How does a binder cover a surface where acidic side chains sit among greasy ones? Burying nonpolar groups is usually favorable, but stripping water from a carboxylate is costly. That was the problem posed by this site on a cyclophilin-like domain-containing protein from an unclassified Anaerocolumna. Nothing here was measured: all structures and binding effects were computational predictions.

The target: MTFKEALEDDLEVFFNLDEFAEIHIIDGVEMPIIMDEDALEELKVTQDVDYDGIYKSVLLFYAKTSDIGSKPAINALMEIDDNMYKVIGASSNGDVLKIIVGWYED

The starting nanobody, numbered sequentially rather than by an antibody scheme: QVQLVESGGGLVQAGGSLRLSCAASGSTFSDYNIGWYRQAPGKQRDFLAVISRRGITAYADSVKGRFTISRDNAKNTAYLQMNSLKVEDTAVYYCAATEPLSSDPAYWGQGTQVTVSS

Backbone model:
């Protein structure tokens, strides 16, 4: 079952499942997020965007809008665990944010 | 409102060091991420380093290993230690305060000139 299929059923259940989500610290706040390497790879192929030419580290993850507060602005700084990132993409379905972040160095 | 004032700029020989300070007044300094930027004549303002409210740091590749950002929230001050300076580091240096989740700094300092001579 993919995250997209799970999202249609019950948001809270899937953010609490060990299979999909892990606790991370976002700007000092612990919350469950879902990392998705497959979605990141698909985005690179479909949008013809060369993240590797600008950013050394790129992550794509999902988080609940209620946990983040609001959709972050593009180029906003975001602390994820022990690392600082810049928001390079963000979209929302209202309840869930899909966030793409990157940094110039690893 | 926060007011930021940079100091510590000046003339230095290549290979030398300078320490810049960014003193804040007004609002609570501890609520902001603090960044350092620079702008050389005719060029865009470049990001150099940032330090989060919790002390997590990040650097542009061009300065990593040479520059160190730090902050002292009790003194409402951030610092940029610049070592192994090169002529290409010549610029006006700015500190800036950014709210979490925001793309642009809310407050900027006036800038301090750093000139590196060969």
């Amino acid at each position: 079952m993919t995250f997209k299929e799970a999202l249609e059923d019950d948001l809270e259940v899937f953010f609490n499942l060990d299979e999909f989500a892990e606790i991370h610290i976002i700007d000092g706040v612990e919350m469950p997020i879902i990392m998705d390497e497959d979605a990141l790879e698909e985005l690179k192929v479909t949008q013809d965007v060369d993240y590797d030419g600008i950013y050394k580290s790129v992550l794509l993850f999902y988080a609940k809008t209620s946990d983040i507060g609001s959709k972050p602005a593009i180029n906003a700084l975001m602390e994820i665990d022990d690392n600082m990132y810049k928001v390079i993409g963000a979209s929302s379905n209202g309840d869930v944010l899909k966030i793409i972040v990157g940094w110039y160095e690893d | 409102q926060v007011q930021l004032v940079e100091s510590g700029g000046g003339l230095v020989q290549a290979g030398g060091s300078l320490r810049l300070s960014c003193a804040a007044s007004g609002s609570t300094f501890s609520d902001y991420n603090i960044g350092w930027y620079r702008q050389a004549p005719g060029k865009q303002r470049d990001f150099l380093a940032v330090i989060s409210r919790r002390g997590i740091t990040a650097y542009a590749d061009s300065v990593k290993g040479r520059f160190t950002i730090s902050r002292d929230n009790a003194k409402n001050t951030a610092y940029l230690q610049m070592n192994s300076l090169k002529v290409e580091d010549t610029a006006v240096y700015y500190c800036a305060a950014t709210e979490p989740l925001s793309s642009d700094p809310a407050y900027w300092g006036q800038g301090t000139q750093v000139t590196v001579s060969s």

At the outset, the binder's CDR2 lay across the target's L77, E79, D82, N83 and M84. Framework residue F47 rested on target W103, and L101 of CDR3 on target I68. Each design was compared with the parent sequence, meaning the best one up to that point. Mutations always refer to the binder.

Once Y59->F in CDR2 and L101->F and S103->L in CDR3 were introduced, the nanobody became a weaker binder in the prediction. Y59 had grazed target W103, L101 had leaned on target I68, and S103 had skimmed target residues A73 to A76. The variant could not be placed reliably. Extra bulk in CDR3 may have interfered, but no single mutation could be blamed.

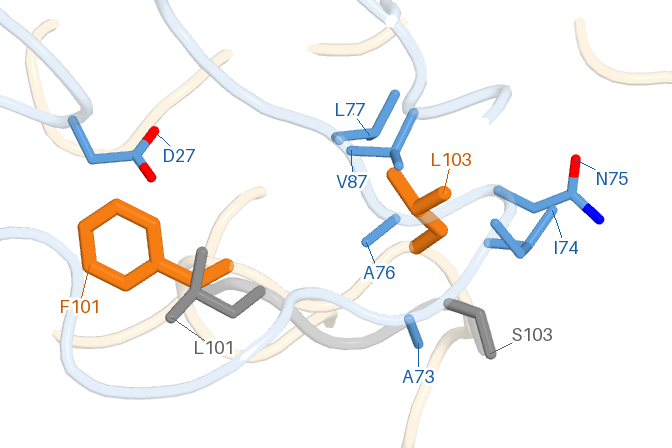
L101->F and S103->L laid onto the parent's pose near target A73 to L77, with old side chains gray, new ones orange and target residues blue. Here and below, any dashes link polar atoms that lie close in one sampled model; the description keeps to bonds found in a majority of the models.

The S102->F variant's predicted affinity for the target was maintained. This CDR3 serine had brushed target A76 and L77, and the ring did little more, adding a light touch on A73. Binder L101 gained a backbone hydrogen bond with target A73, but without a clear benefit, so the mutation was not kept.

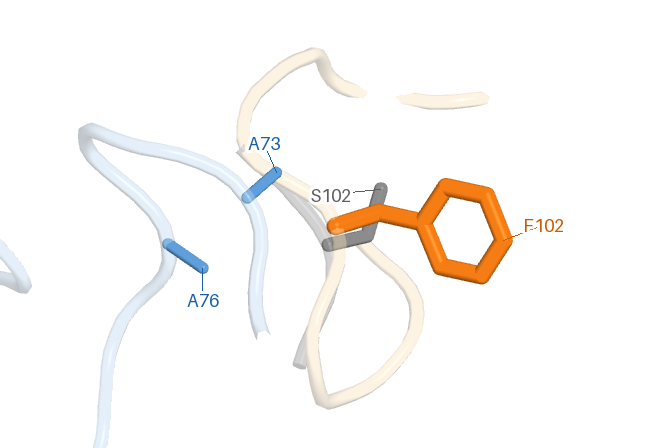
S102->F beside target A73 and A76.

Consider V50->F in CDR2, which worsened predicted binding. Valine had packed against target L77, whereas phenylalanine left no trustworthy model of the complex. Both are hydrophobic, so the likely trouble was fitting a large ring into a space suited to valine.

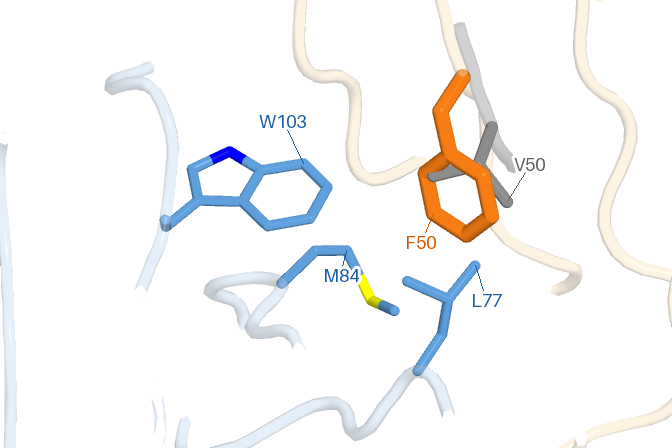
V50->F with target L77, M84 and W103.

Next came T98->V in CDR3, predicted to do essentially nothing to binding. The swap replaced a hydroxyl with a methyl, but neither residue held a steady contact with the target.

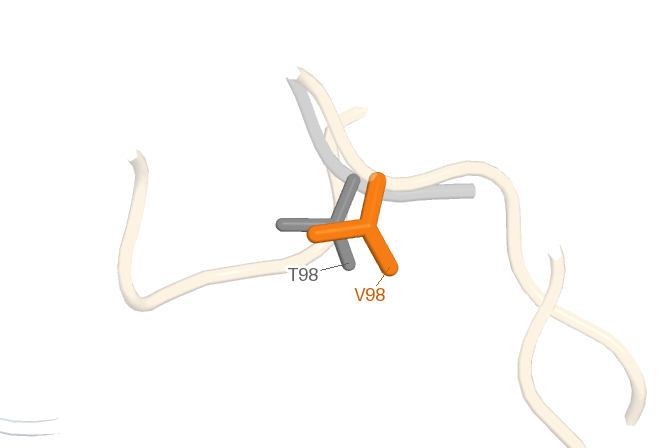
T98->V, with no target residue close enough to draw.

The E99->Y variant was about level with the parent sequence in computed binding. Removing a negative charge might seem useful against an acidic target, but this CDR3 position made no lasting contact as either glutamate or tyrosine. The parent sequence stayed unchanged.

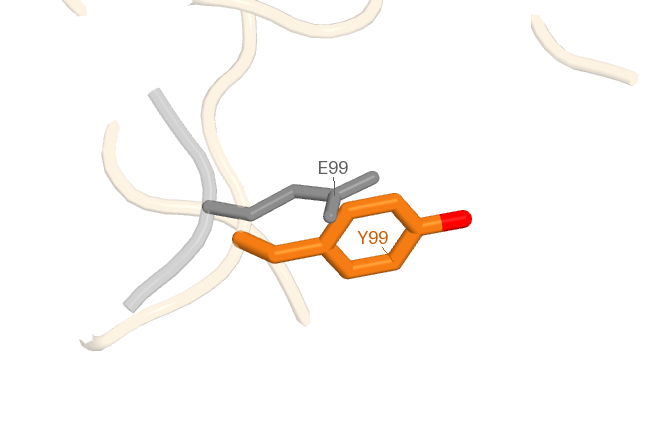
E99->Y, with no target residue near enough to be shown.

The I56->T variant's affinity was estimated to be higher than that of the parent sequence. In CDR2, isoleucine had pressed against target E79, D82 and N83, a polar setting for a hydrocarbon. Threonine kept those contacts, reached M84 and hydrogen-bonded to E79. Binder R53 also gained a hydrogen bond to the backbone of target D27. The hydroxyl probably helped by giving the covered carboxylate a partner, and T56 was carried forward.

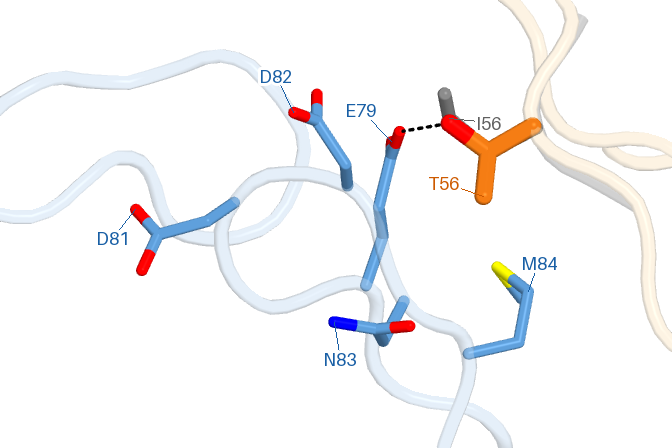
I56->T among target E79, D81, D82, N83 and M84.

With A58->G and Y59->F in CDR2 and P100->I in CDR3, the nanobody became a much tighter binder in the model. Alanine had packed on target M84 and W103, which glycine only grazed, while F59 now made a hydrogen bond from its backbone to target W103. I100 lay against target D27, as proline had. Binder L101 added packing on target P72 and a backbone hydrogen bond with A73.

Losing a methyl and a rigid proline may have let both loops settle closer, though the individual contributions were not separated. All three mutations joined the parent sequence, including Y59->F, previously part of a losing combination.

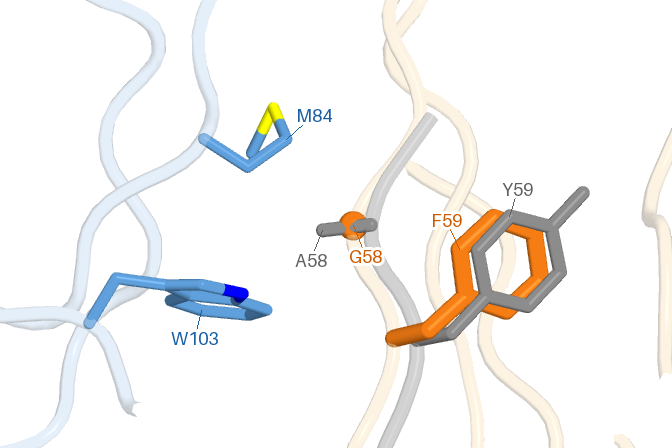
A58->G and Y59->F next to target M84 and W103.

Predicted affinity decreased sharply for the variant carrying D31->I in CDR1, R53->N in CDR2 and P105->W in CDR3, and no dependable pose emerged. Of the original residues, only R53 had a steady contact, its hydrogen bond to the backbone of target D27. Asparagine may have been too short to replace it, although the other mutations could also have mattered.

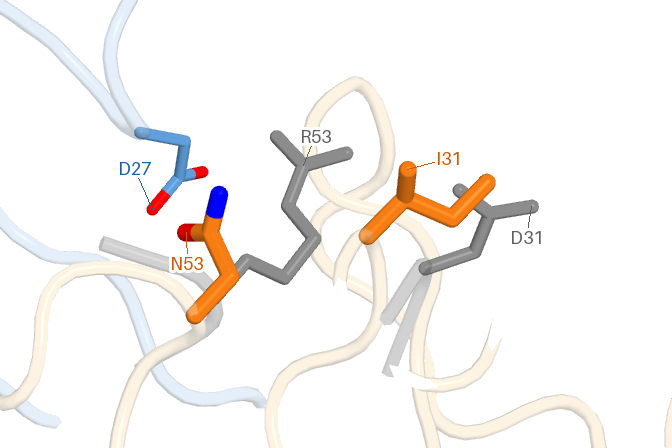
R53->N and D31->I, shown with target D27.

Consider next R54->L in CDR2 with S102->W and S103->W in CDR3, which greatly worsened modelled binding. R54 had formed salt bridges with target E79 and D82 and a hydrogen bond to the backbone of D81, none of which a leucine side chain can supply. The tryptophans replaced small serines lying along target A73 and N75 to L77. Lost charge pairing, crowding or both could explain why no convincing complex was found.

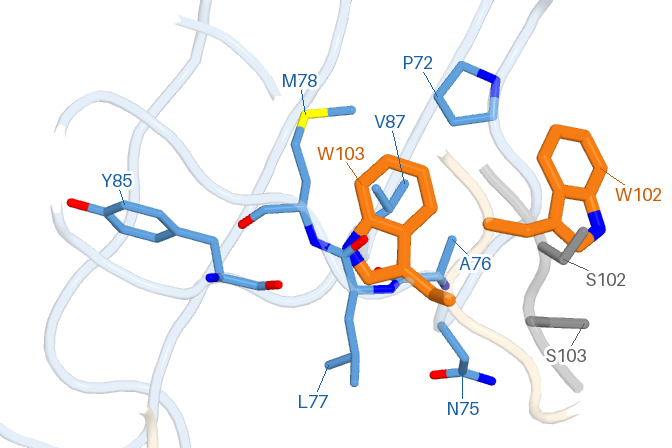
S102->W and S103->W laid onto the parent's pose near target P72, N75, A76, L77 and M78.

For D31->I on its own, the prediction was reduced binding. Neither residue at this CDR1 position touched the target steadily, and elsewhere binder S52 and R54 actually gained packing on target E79 and G28, respectively. The contacts did not explain the loss.

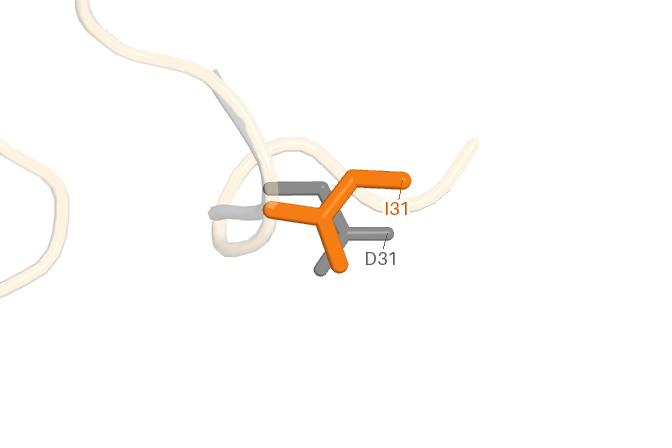
D31->I, with no target residue within drawing distance.

The T56->K variant was predicted to be a far weaker binder than the parent sequence. Lysine looked like a natural partner for target E79 and D82, yet it left the binding pose uncertain. Threonine had nestled against those residues, N83 and M84 while hydrogen-bonding to E79. This CDR2 position apparently needed a compact side chain more than a positive charge.

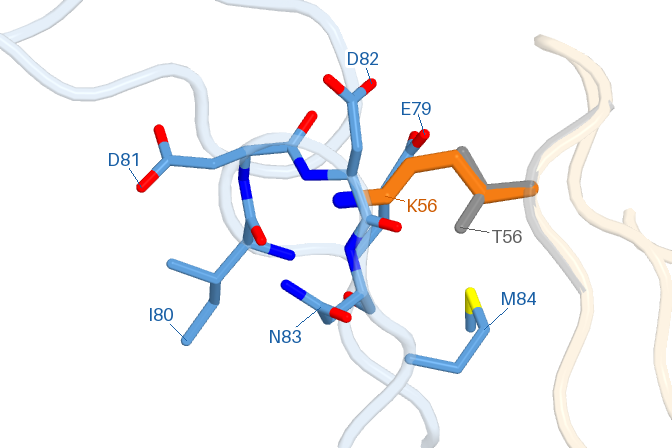
T56->K laid onto the parent's pose, with target residues E79 to M84.

The R54->H variant's affinity was estimated to be lower than the parent's. Histidine hydrogen-bonded to target E79 but gave up arginine's salt bridges to E79 and D82 and its bond to the D81 backbone. Binder I100 also lost its packing on target D27. Shorter and mostly neutral, histidine presumably could not span the acidic cluster as arginine had.

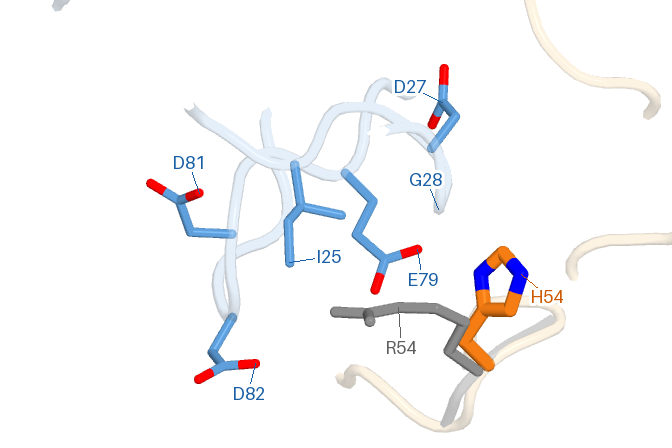
R54->H facing target E79, D81 and D82, with I25, D27 and G28 nearby.

Once T57->R in CDR2 and I100->L and S103->G in CDR3 were made, the nanobody was expected to bind more weakly. Arginine only brushed target M84, like the threonine before it, and leucine preserved the packing on target D27. The clearest change was at binder position 103, where serine had rested on target N75 and glycine merely skimmed A73 to A76. That loss was a plausible cause, but was not tested alone.

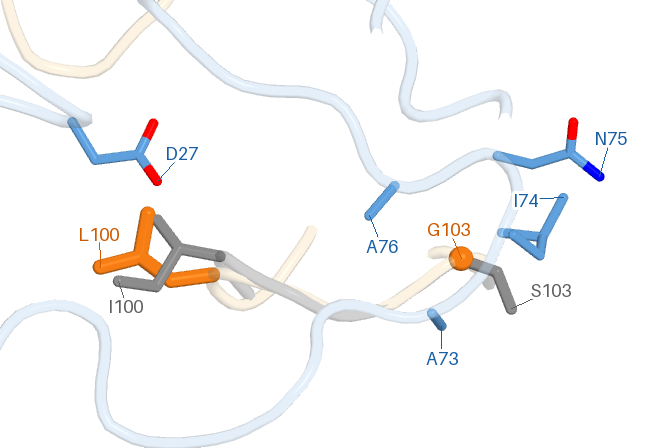
S103->G and I100->L with target D27 and A73 to A76.

Combining N33->E in CDR1 with S52->D and R54->K in CDR2 decreased predicted affinity steeply, and the model offered no reliable placement. N33 had been in slight contact with target L77, while S52 had hydrogen-bonded to target E79. Aspartate there would face a like charge, and lysine, though positive, lacks the broad hydrogen-bonding head with which R54 had engaged target E79, D81 and D82. Any of the three could have contributed.

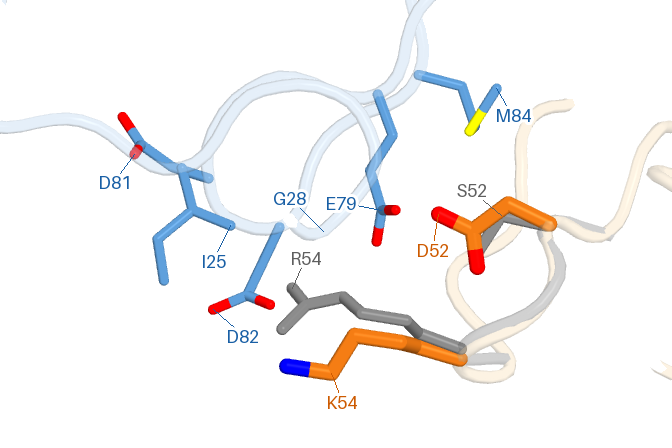
R54->K and S52->D laid onto the parent's pose near target E79, D81 and D82.

Consider N33->Q in CDR1, which improved predicted binding. Asparagine had hardly reached target L77, but glutamine hydrogen-bonded to its backbone. Binder F47 also gained packing on target L77, and S52 on E79. One extra methylene seemingly brought the amide within reach of the target strand, and Q33 entered the parent sequence.

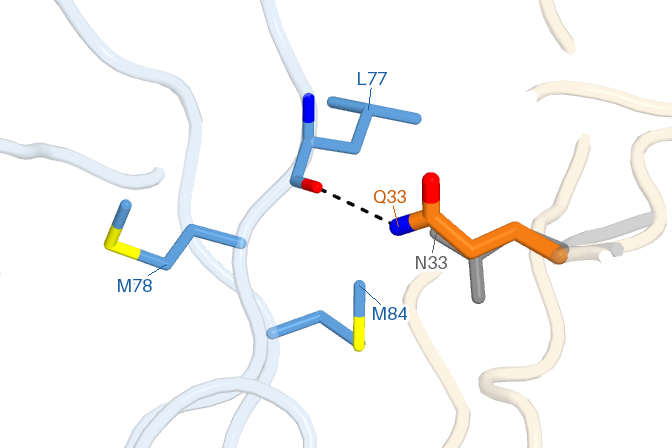
N33->Q beside target L77, M78 and M84.

Then came R54->I, T56->V and G58->I, all in CDR2, with a prediction of strongly reduced binding. The pose could no longer be trusted. These side chains could offer neither R54's salt bridges to target E79 and D82 nor T56's hydrogen bond to E79, and isoleucine added bulk where glycine had sat by target M84 and W103. Together they probably made the loop too greasy and crowded for this patch.

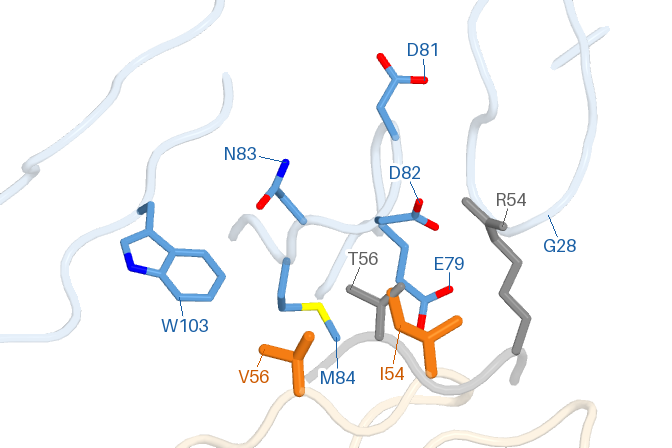
R54->I and T56->V, with target E79 and D81 to M84.

The variant with T56->V and G58->M in CDR2 and L101->F in CDR3 was computed to be a much weaker binder than the parent sequence. Valine retained threonine's packing but lost the hydrogen bond to target E79. Methionine packed on target L77 and M84, where glycine had offered little, but binder F47 lost target W103 and V50 lost M84. F101 kept leucine's contacts and added target I26 and M78. The new packing apparently did not repay the lost interactions, though no mutation was isolated.

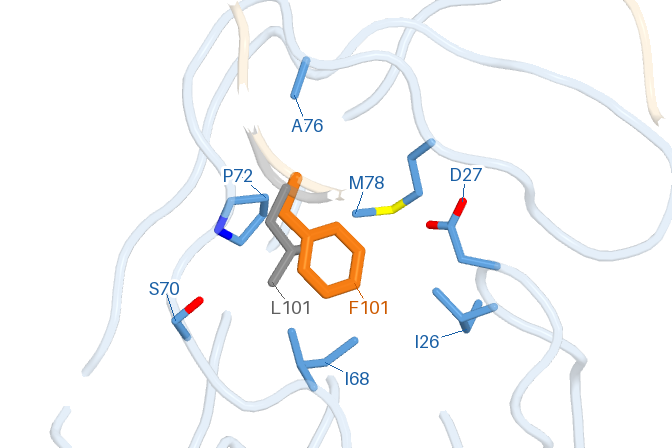
L101->F among target I26, I68, P72 and M78.

The best design overall carried N33->Q, I56->T, A58->G, Y59->F and P100->I. It was predicted to bind far better than the starting nanobody, with a confidently modelled interface.

Its sequence: QVQLVESGGGLVQAGGSLRLSCAASGSTFSDYQIGWYRQAPGKQRDFLAVISRRGTTGFADSVKGRFTISRDNAKNTAYLQMNSLKVEDTAVYYCAATEILSSDPAYWGQGTQVTVSS

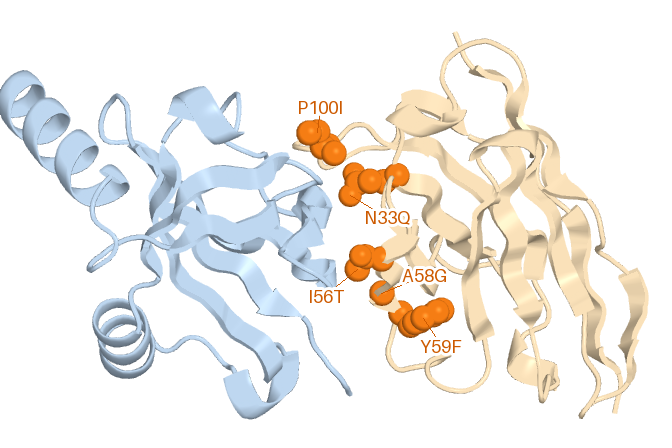
The final complex, with the target pale blue, the binder pale orange and side chains that differ from the start as orange spheres.

For this target, the predictions favored tailored polar partners around its E79 and D82: a long, positive arginine at binder position 54, a compact hydroxyl-bearing threonine at 56, and the retained serine at 52. Target backbone provided further anchors, at L77 for the binder's Q33, D27 for R53 and A73 for L101.

Nonpolar contact came from the binder's F47 and V50 over target L77, M84 and W103, and from L101 against target I68 and P72. G58, F59 and I100 were favored as a set. The predictions argued against a large ring at binder position 50, lysine at 56, histidine at 54 and, for unclear reasons, isoleucine at 31. Less certainly, since the evidence came from combinations, they discouraged bulk at binder positions 58 and 103 and acidic or purely greasy side chains facing target E79.